How can a small helical protein cover exposed hydrophobic side chains when charged and polar groups lie among them? That is the problem posed by this largely helical site on a PRTase-CE domain-containing protein from Pseudomonadota.

Target sequence: MRTVQLWPKSGVFSPEEWLSNFCEKDLCFAVRLLEGFTFYSTELVESMFKSSFLNLSQQTIKNKDNLKIAIRSWGYFIDNIIVVRVTGERPNDTDSGYAFSRMARNILNIPQERILSPESALDYIARGNTCDVVFVDDFVGSGQQFVTLWDRVYKILGNETSFFNISCLRTDINFYYCPVICTEYGMNTIYSKCRNIKISTAHIFGEQQSLLSANSSIWRDDMRTSGPEFLERVSIAAGIPDKDGDFGCWRGFHKLGLALAFEHGYPDATVPLFYHSSKAWKPLIKGGAL

Starting minibinder, 79 residues: GSRAEDRRFEQRFAFQAQQPGRFFDAAFGGRPMTREDAEVLEEELARKYRAFRAQASPRSRRTLRRLYRAQARALRARL

In silico complex, binder last:
Amino acid sequence: MRTVQLWPKSGVFSPEEWLSNFCEKDLCFAVRLLEGFTFYSTELVESMFKSSFLNLSQQTIKNKDNLKIAIRSWGYFIDNIIVVRVTGERPNDTDSGYAFSRMARNILNIPQERILSPESALDYIARGNTCDVVFVDDFVGSGQQFVTLWDRVYKILGNETSFFNISCLRTDINFYYCPVICTEYGMNTIYSKCRNIKISTAHIFGEQQSLLSANSSIWRDDMRTSGPEFLERVSIAAGIPDKDGDFGCWRGFHKLGLALAFEHGYPDATVPLFYHSSKAWKPLIKGGAL
Amino acid sequence: GSRAEDRRFEQRFAFQAQQPGRFFDAAFGGRPMTREDAEVLEEELARKYRAFRAQASPRSRRTLRRLYRAQARALRARL
Repeated sequence: MRTVQLWPKSGVFSPEEWLSNFCEKDLCFAVRLLEGFTFYSTELVESMFKSSFLNLSQQTIKNKDNLKIAIRSWGYFIDNIIVVRVTGERPNDTDSGYAFSRMARNILNIPQERILSPESALDYIARGNTCDVVFVDDFVGSGQQFVTLWDRVYKILGNETSFFNISCLRTDINFYYCPVICTEYGMNTIYSKCRNIKISTAHIFGEQQSLLSANSSIWRDDMRTSGPEFLERVSIAAGIPDKDGDFGCWRGFHKLGLALAFEHGYPDATVPLFYHSSKAWKPLIKGGAL
Repeated sequence: GSRAEDRRFEQRFAFQAQQPGRFFDAAFGGRPMTREDAEVLEEELARKYRAFRAQASPRSRRTLRRLYRAQARALRARL
């Protein structure tokens, strides 16, 4: 075959097996889904992380007319930050959370003692240290994980505190968030609920990246109605229910309808048709949830 | 000192050596690089190189010099 797809040859990604799930009449839609699907290798994620962090310079550099002063300003920023990984309440020993911490240490040359958990970051600030805060993450779907982190109350040095409280009380501290990929939905949620956060990201996923949007770039013009109808029909037939946007819904979490996965896992915003696995259904993505 | 530690150290320098040029693009919106810009960026690159070389194991010094020279050439090529 002369046509070669430049998809990675990871054991996680199986396009030919996935296409075998569909009957001939549905193949045109299934091929369109596959063409619109984005797979992010670990190497690509690392490159995108570097970009999302460096793009933060757009927001932190003073006096952009003088390169020498700009370099000094960036150096001061790097020397004055703590890096905080955004994980769930119970971070596990998976590579994703620690991989991002390792990238900050190894790539940005930030000392290990300034790469902190959320609780340790609040302790660091409470002890009187001067710093700015940079949160790092791979993916923002609904934004709820970050909002939960922002609002979570800890008891630090005998006082209850949170990033929400610190952001209100310490106007000298700037807060930045560098997810590799961020949805417009999640970005809006975070901006509405987390005052004074500034997001820098390598890739923004909007309506055009959703399988469910009228403005989707994934469906051809002649598939605008039939594409989403196909997605629903085959998802239901494969045993993937409608849960009104709850986890496992055929529309993806929060009805985000996304077509992406990382080599290290898939976000809950990805429609399950891509990762569903059963005796009767062969997945495109063979990995765990993020 | 292990070989894995040497490789990680070299990877850190490889990234740091790329940063002067990438910083210019990110911070200045991609405007054409002038000769004065290139001189400033080369000074920053050289400073990073000297700092890493001072900490490098003997096994890493040749690799660091190669990485440094490649990035210096890349900066000049943008003029």

Each trial makes substitutions in the baseline, the best design so far, and is compared with it. The structures and the answers labelled Prediction reflect how a computational model sees the interface, and none comes from an experiment.

## Trial 1: Position 26

What does A26→Y do in the binder's first helix?

Prediction: The calculation has no preference, so the baseline stays. Alanine already rests against target L54 and hydrogen bonds through its backbone to target Q58. Tyrosine keeps both contacts and reaches target N55, with no evident benefit.

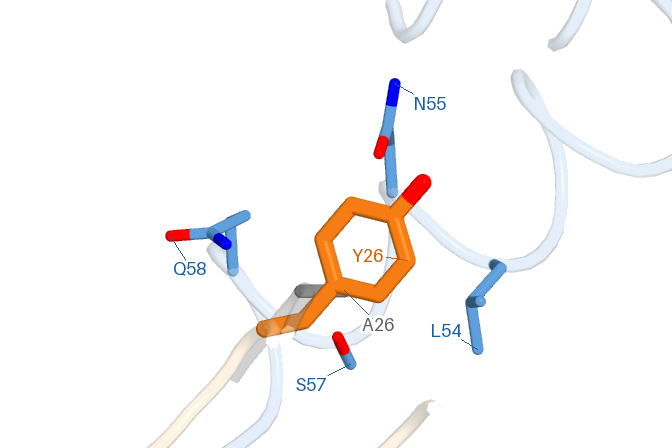
A26→Y, with the old side chain gray, the new one orange, and target L54, N55, S57 and Q58 blue. Dashes in these pictures mark polar contacts in a single prediction; a bond that most other predictions lack is treated as absent in the text.

## Trial 2: Positions 19 and 28

How does Q19→L/F28→Y fare in the same helix?

Prediction: The pair is favored and becomes the baseline. Glutamine only grazes target L54, whereas leucine settles against it, a natural hydrophobic match. Tyrosine keeps the contacts with target K64 and L67, gives up A70, and hydrogen bonds to the K64 backbone. Either substitution could supply the gain.

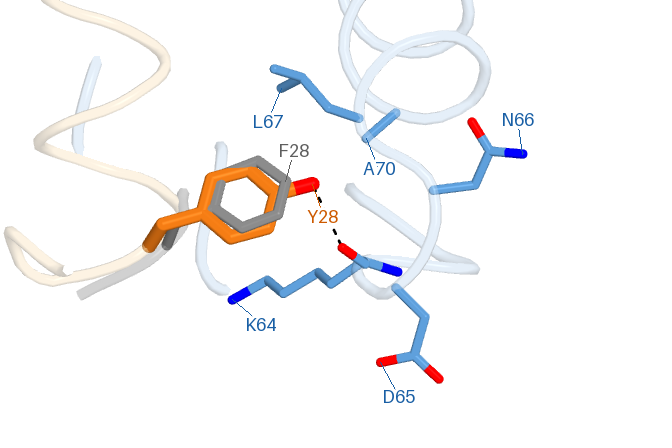
F28→Y beside target K64, L67 and A70.

## Trial 3: Position 27

What happens when A27→E adds a negative charge?

Prediction: The design ranks about level, and alanine stays. A hydrogen bond from the binder's backbone to target K64 gives way to one between the glutamate and target S57, plausibly an even exchange.

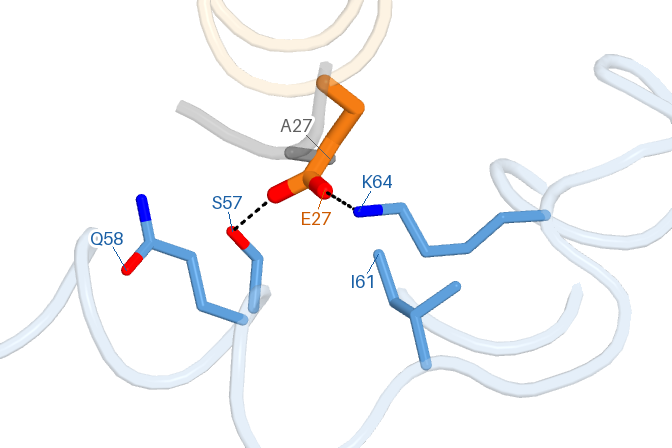
A27→E among target S57, Q58, I61 and K64.

## Trial 4: Positions 20 and 28

How does the first helix respond to P20→S/Y28→Q?

Prediction: The calculation disfavors the pair, and it is dropped. Serine loses proline's faint contact with target I71. Glutamine preserves the hydrogen bond to the target K64 backbone but no longer packs against that residue, and binder A27 loses its own bond to K64. Looser packing may be the cost, though removing proline could also alter the backbone.

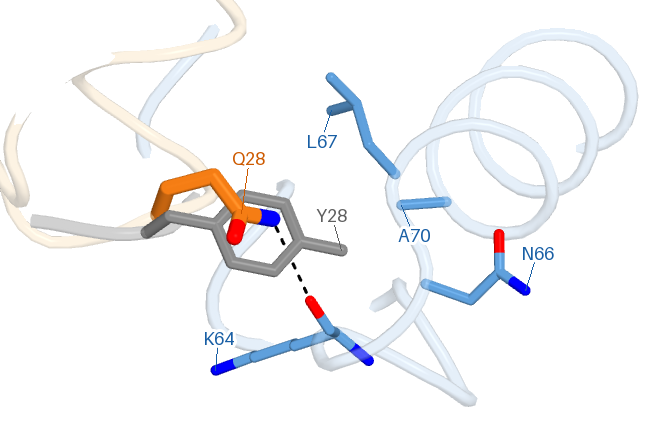
Y28→Q beside target K64, N66, L67 and A70.

## Trial 5: Position 41

What follows from L41→Y in the binder's second helix?

Prediction: This substitution is strongly disfavored, so leucine remains. Leucine lies against target L67, while the tyrosine variant cannot be placed reliably on the target. The larger ring may not fit, but there are no dependable new contacts to confirm that.

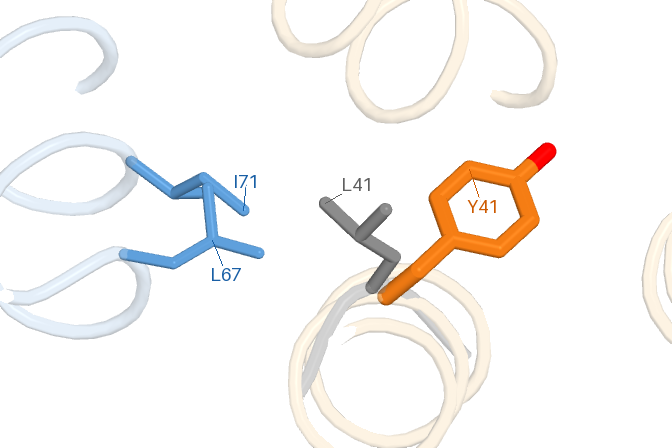
L41→Y with target L67 and I71.

## Trial 6: Positions 20, 43 and 52

What is the effect of P20→F/E43→Y/F52→H, spread over two helices?

Prediction: The set is disfavored and discarded. None of the new side chains makes a lasting target contact. Replacing binder E43 removes a salt bridge to target K68, and binder Q16 loses its hydrogen bond to the target I107 backbone. These losses could explain the decline, but no single substitution can be blamed.

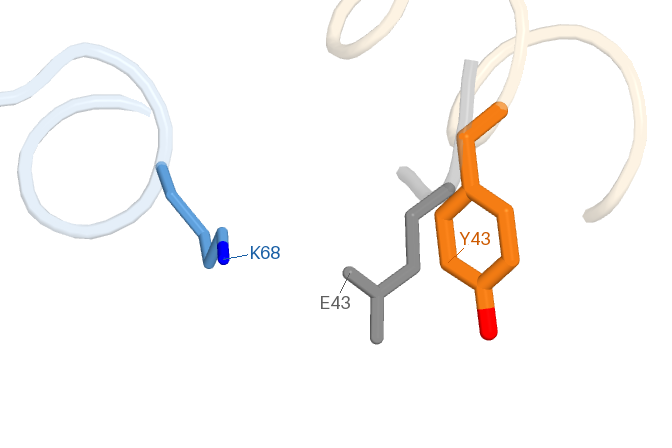
E43→Y with target K68.

## Trial 7: Position 18

Does it matter if Q18→E turns an amide into a carboxylate?

Prediction: The calculation favors it, and E18 joins the baseline. Glutamine at this first-helix position has no stable partner on the target, whereas glutamate forms a salt bridge with target K50. The two are similar in size, so charge pairing is the likely reason.

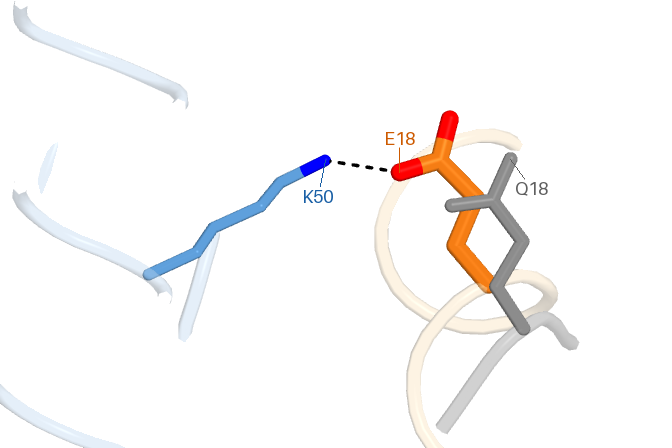
Q18→E with target K50.

## Trial 8: Positions 22 and 40

Where does R22→L/V40→Y leave the design?

Prediction: It is disfavored, and the baseline holds. Despite lying near the like charge of target K50, arginine packs against it and hydrogen bonds to target S51. Leucine retains only the contact with target L54. In the second helix, tyrosine meets target L67 and K68 as valine does. This suggests that losing arginine is costly, although the trial does not isolate it.

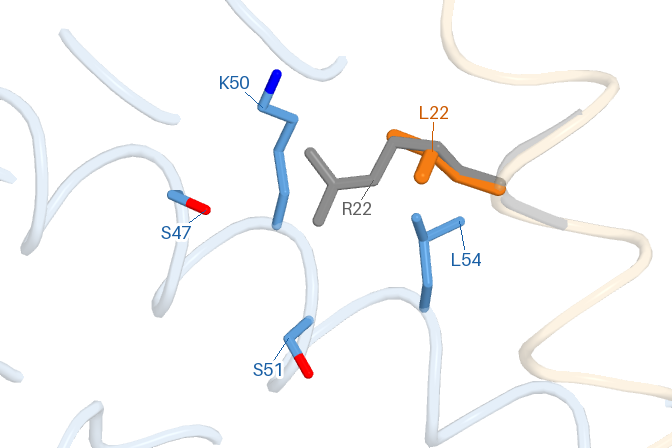
R22→L near target S47, K50, S51 and L54.

## Trial 9: Position 15

What comes of F15→H, which puts a smaller, polar ring in the first helix?

Prediction: Histidine is favored and carried forward. Phenylalanine touches target K50, N106 and I107. Histidine gives up N106 but adds a hydrogen bond to K50, while binder Q16 gains one to the target L108 backbone. A ring that can both pack and hydrogen bond seems to suit this mixed surface.

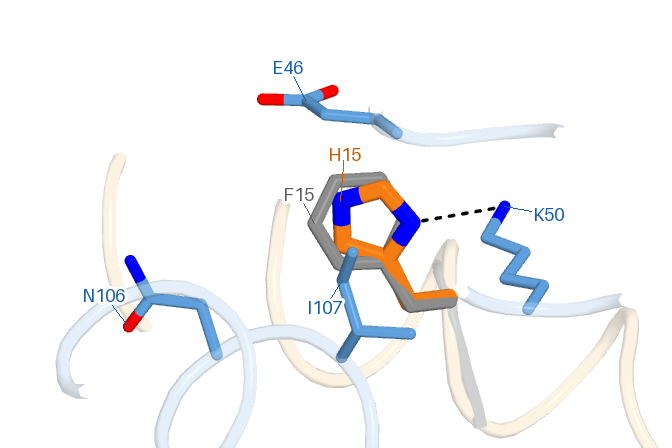
F15→H among target E46, K50, N106 and I107.

## Trial 10: Positions 22 and 28

How does R22→D/Y28→F compare?

Prediction: It is neither favored nor disfavored, and is not kept. Aspartate trades arginine's hydrogen bonds with target S47 and S51 for a salt bridge to target K50, while binder H15 loses its hold on that lysine. Phenylalanine exchanges the hydrogen bond to target K64 for contact with target A70. Gains and losses may cancel.

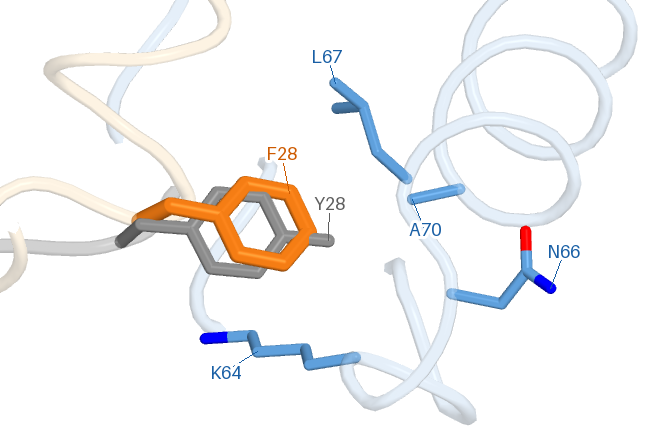
Y28→F beside target K64, N66, L67 and A70.

## Trial 11: Position 37

What if D37→V removes a charge from the second helix?

Prediction: The calculation is indifferent, and aspartate stays. Both side chains lean on target L67, so a more hydrophobic residue brings no new partner here.

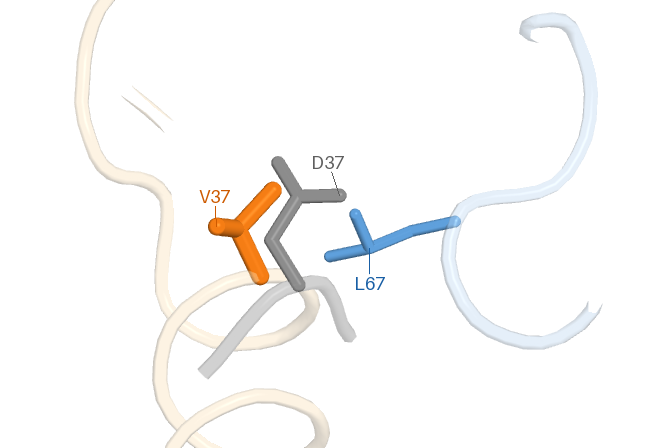
D37→V with target L67.

## Trial 12: Positions 9, 27 and 28

What does the first-helix combination F9→L/A27→L/Y28→F do?

Prediction: Favored by the calculation, it becomes the baseline. Binder L27 reaches target S57, I61 and K64, and its backbone hydrogen bond shifts from target K64 to Q58. Binder F28 still meets target K64 and L67, without tyrosine's hydrogen bond, and position 9 has no sustained target contact either way. The added packing at 27 is a plausible cause, but it is not tested alone.

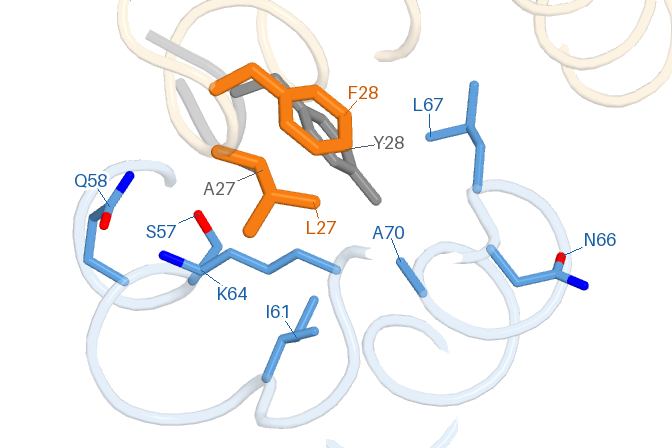
A27→L/Y28→F with target S57, Q58, I61, K64 and L67.

## Trial 13: Positions 16, 28 and 37

How does the interface take Q16→L/F28→W/D37→F?

Prediction: The calculation disfavors it by a wide margin, leaving the baseline unchanged. Leucine cannot reproduce glutamine's hydrogen bond to the target I107 backbone and only brushes that region. Tryptophan spreads across target K64 to L67, and phenylalanine keeps aspartate's contact with target L67. The lost hydrogen bond or crowding by the larger rings may be responsible.

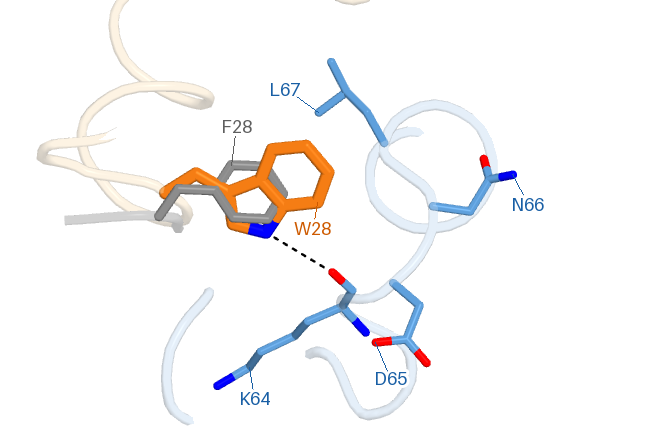
F28→W beside target K64, D65, N66 and L67.

## Trial 14: Positions 24 and 28

What results when F24→W/F28→L enlarges one side chain and shrinks another?

Prediction: Neither version is preferred, so both phenylalanines remain. Tryptophan maintains the contact with target L67, while leucine only skims target K64 and L67. A ring at 28 appears dispensable, at least alongside binder W24 and L27.

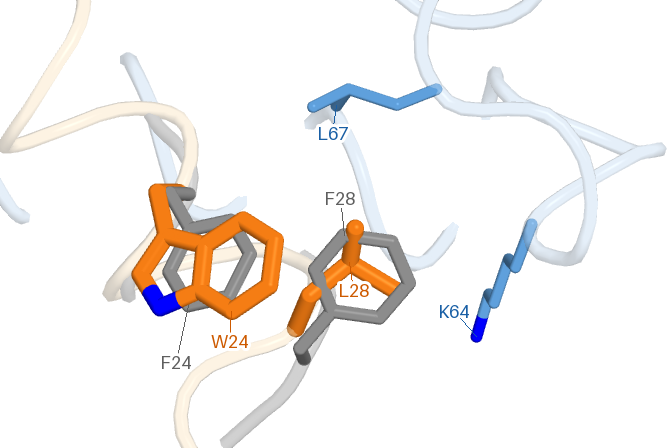
F24→W/F28→L with target K64 and L67.

## Trial 15: Positions 15 and 44

How do the two nonpolar substitutions H15→I/E44→M fare?

Prediction: They are heavily disfavored and set aside. Isoleucine still touches target N106 and I107 but loses both the packing and the hydrogen bond with target K50. Methionine meets target I71 as glutamate does. The contacts point toward position 15, though a cost at 44 cannot be excluded.

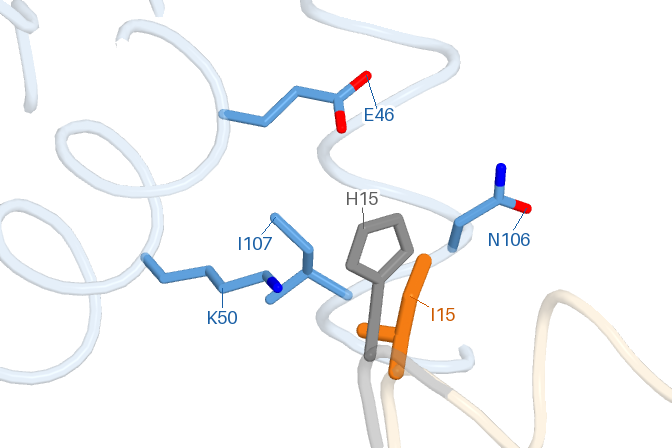
H15→I among target E46, K50, N106 and I107.

## Trial 16: Position 40

What changes with V40→Q in the second helix?

Prediction: The calculation rates the two about equally, and valine stays. Both rest against target L67 and K68, suggesting that this position tolerates a polar side chain.

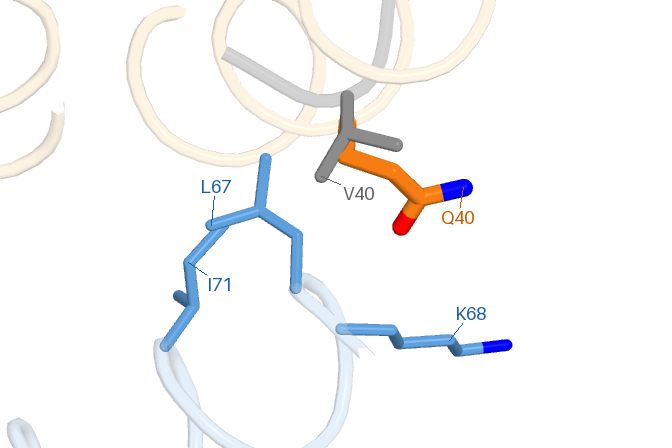
V40→Q near target L67, K68 and I71.

## What this target wants

The best design comes from trial 12 and is strongly favored over the start. It carries F9→L/F15→H/Q18→E/Q19→L/A27→L, with position 28 back at phenylalanine, and its interface is predicted with confidence.

Final sequence: GSRAEDRRLEQRFAHQAELPGRFFDALFGGRPMTREDAEVLEEELARKYRAFRAQASPRSRRTLRRLYRAQARALRARL

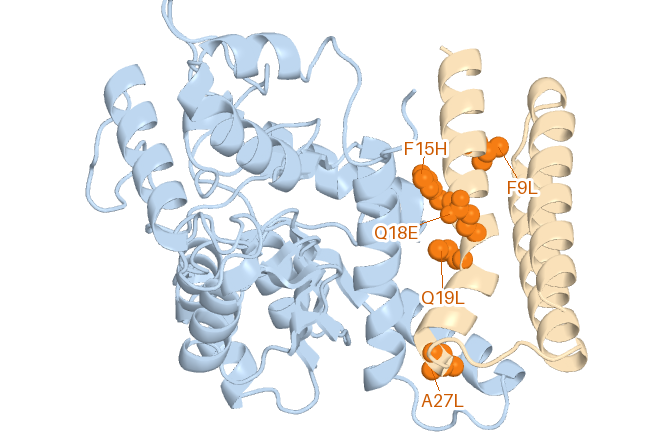
The whole final complex, with the target pale blue, the binder pale orange, and side chains that differ from the start as orange spheres.

The predictions favor a first helix with a polar region and a hydrophobic one. In the polar region, a hydrogen-bonding ring at binder position 15 and a carboxylate at 18 engage target K50, and each is supported by a single substitution. Binder Q16 and R22 add hydrogen bonds to the target's I107 backbone and its S47 and S51, though the evidence for keeping them comes from combined substitutions.

In the hydrophobic region, binder F23, which is never varied, contacts target L54, A70, I71 and W74. Leucines at binder positions 19 and 27 flank it, both arriving in favored combinations. Binder F24, F28 and, from the second helix, L41 gather around target L67, while positions 26, 37 and 40 allow some variety.

The calculation argues most directly against tyrosine at binder position 41. It also disfavors the combinations that replace the hydrogen-bonding side chains at 15, 16 or 22 with aliphatic ones, so extra hydrophobic bulk is not expected to make up for those polar contacts.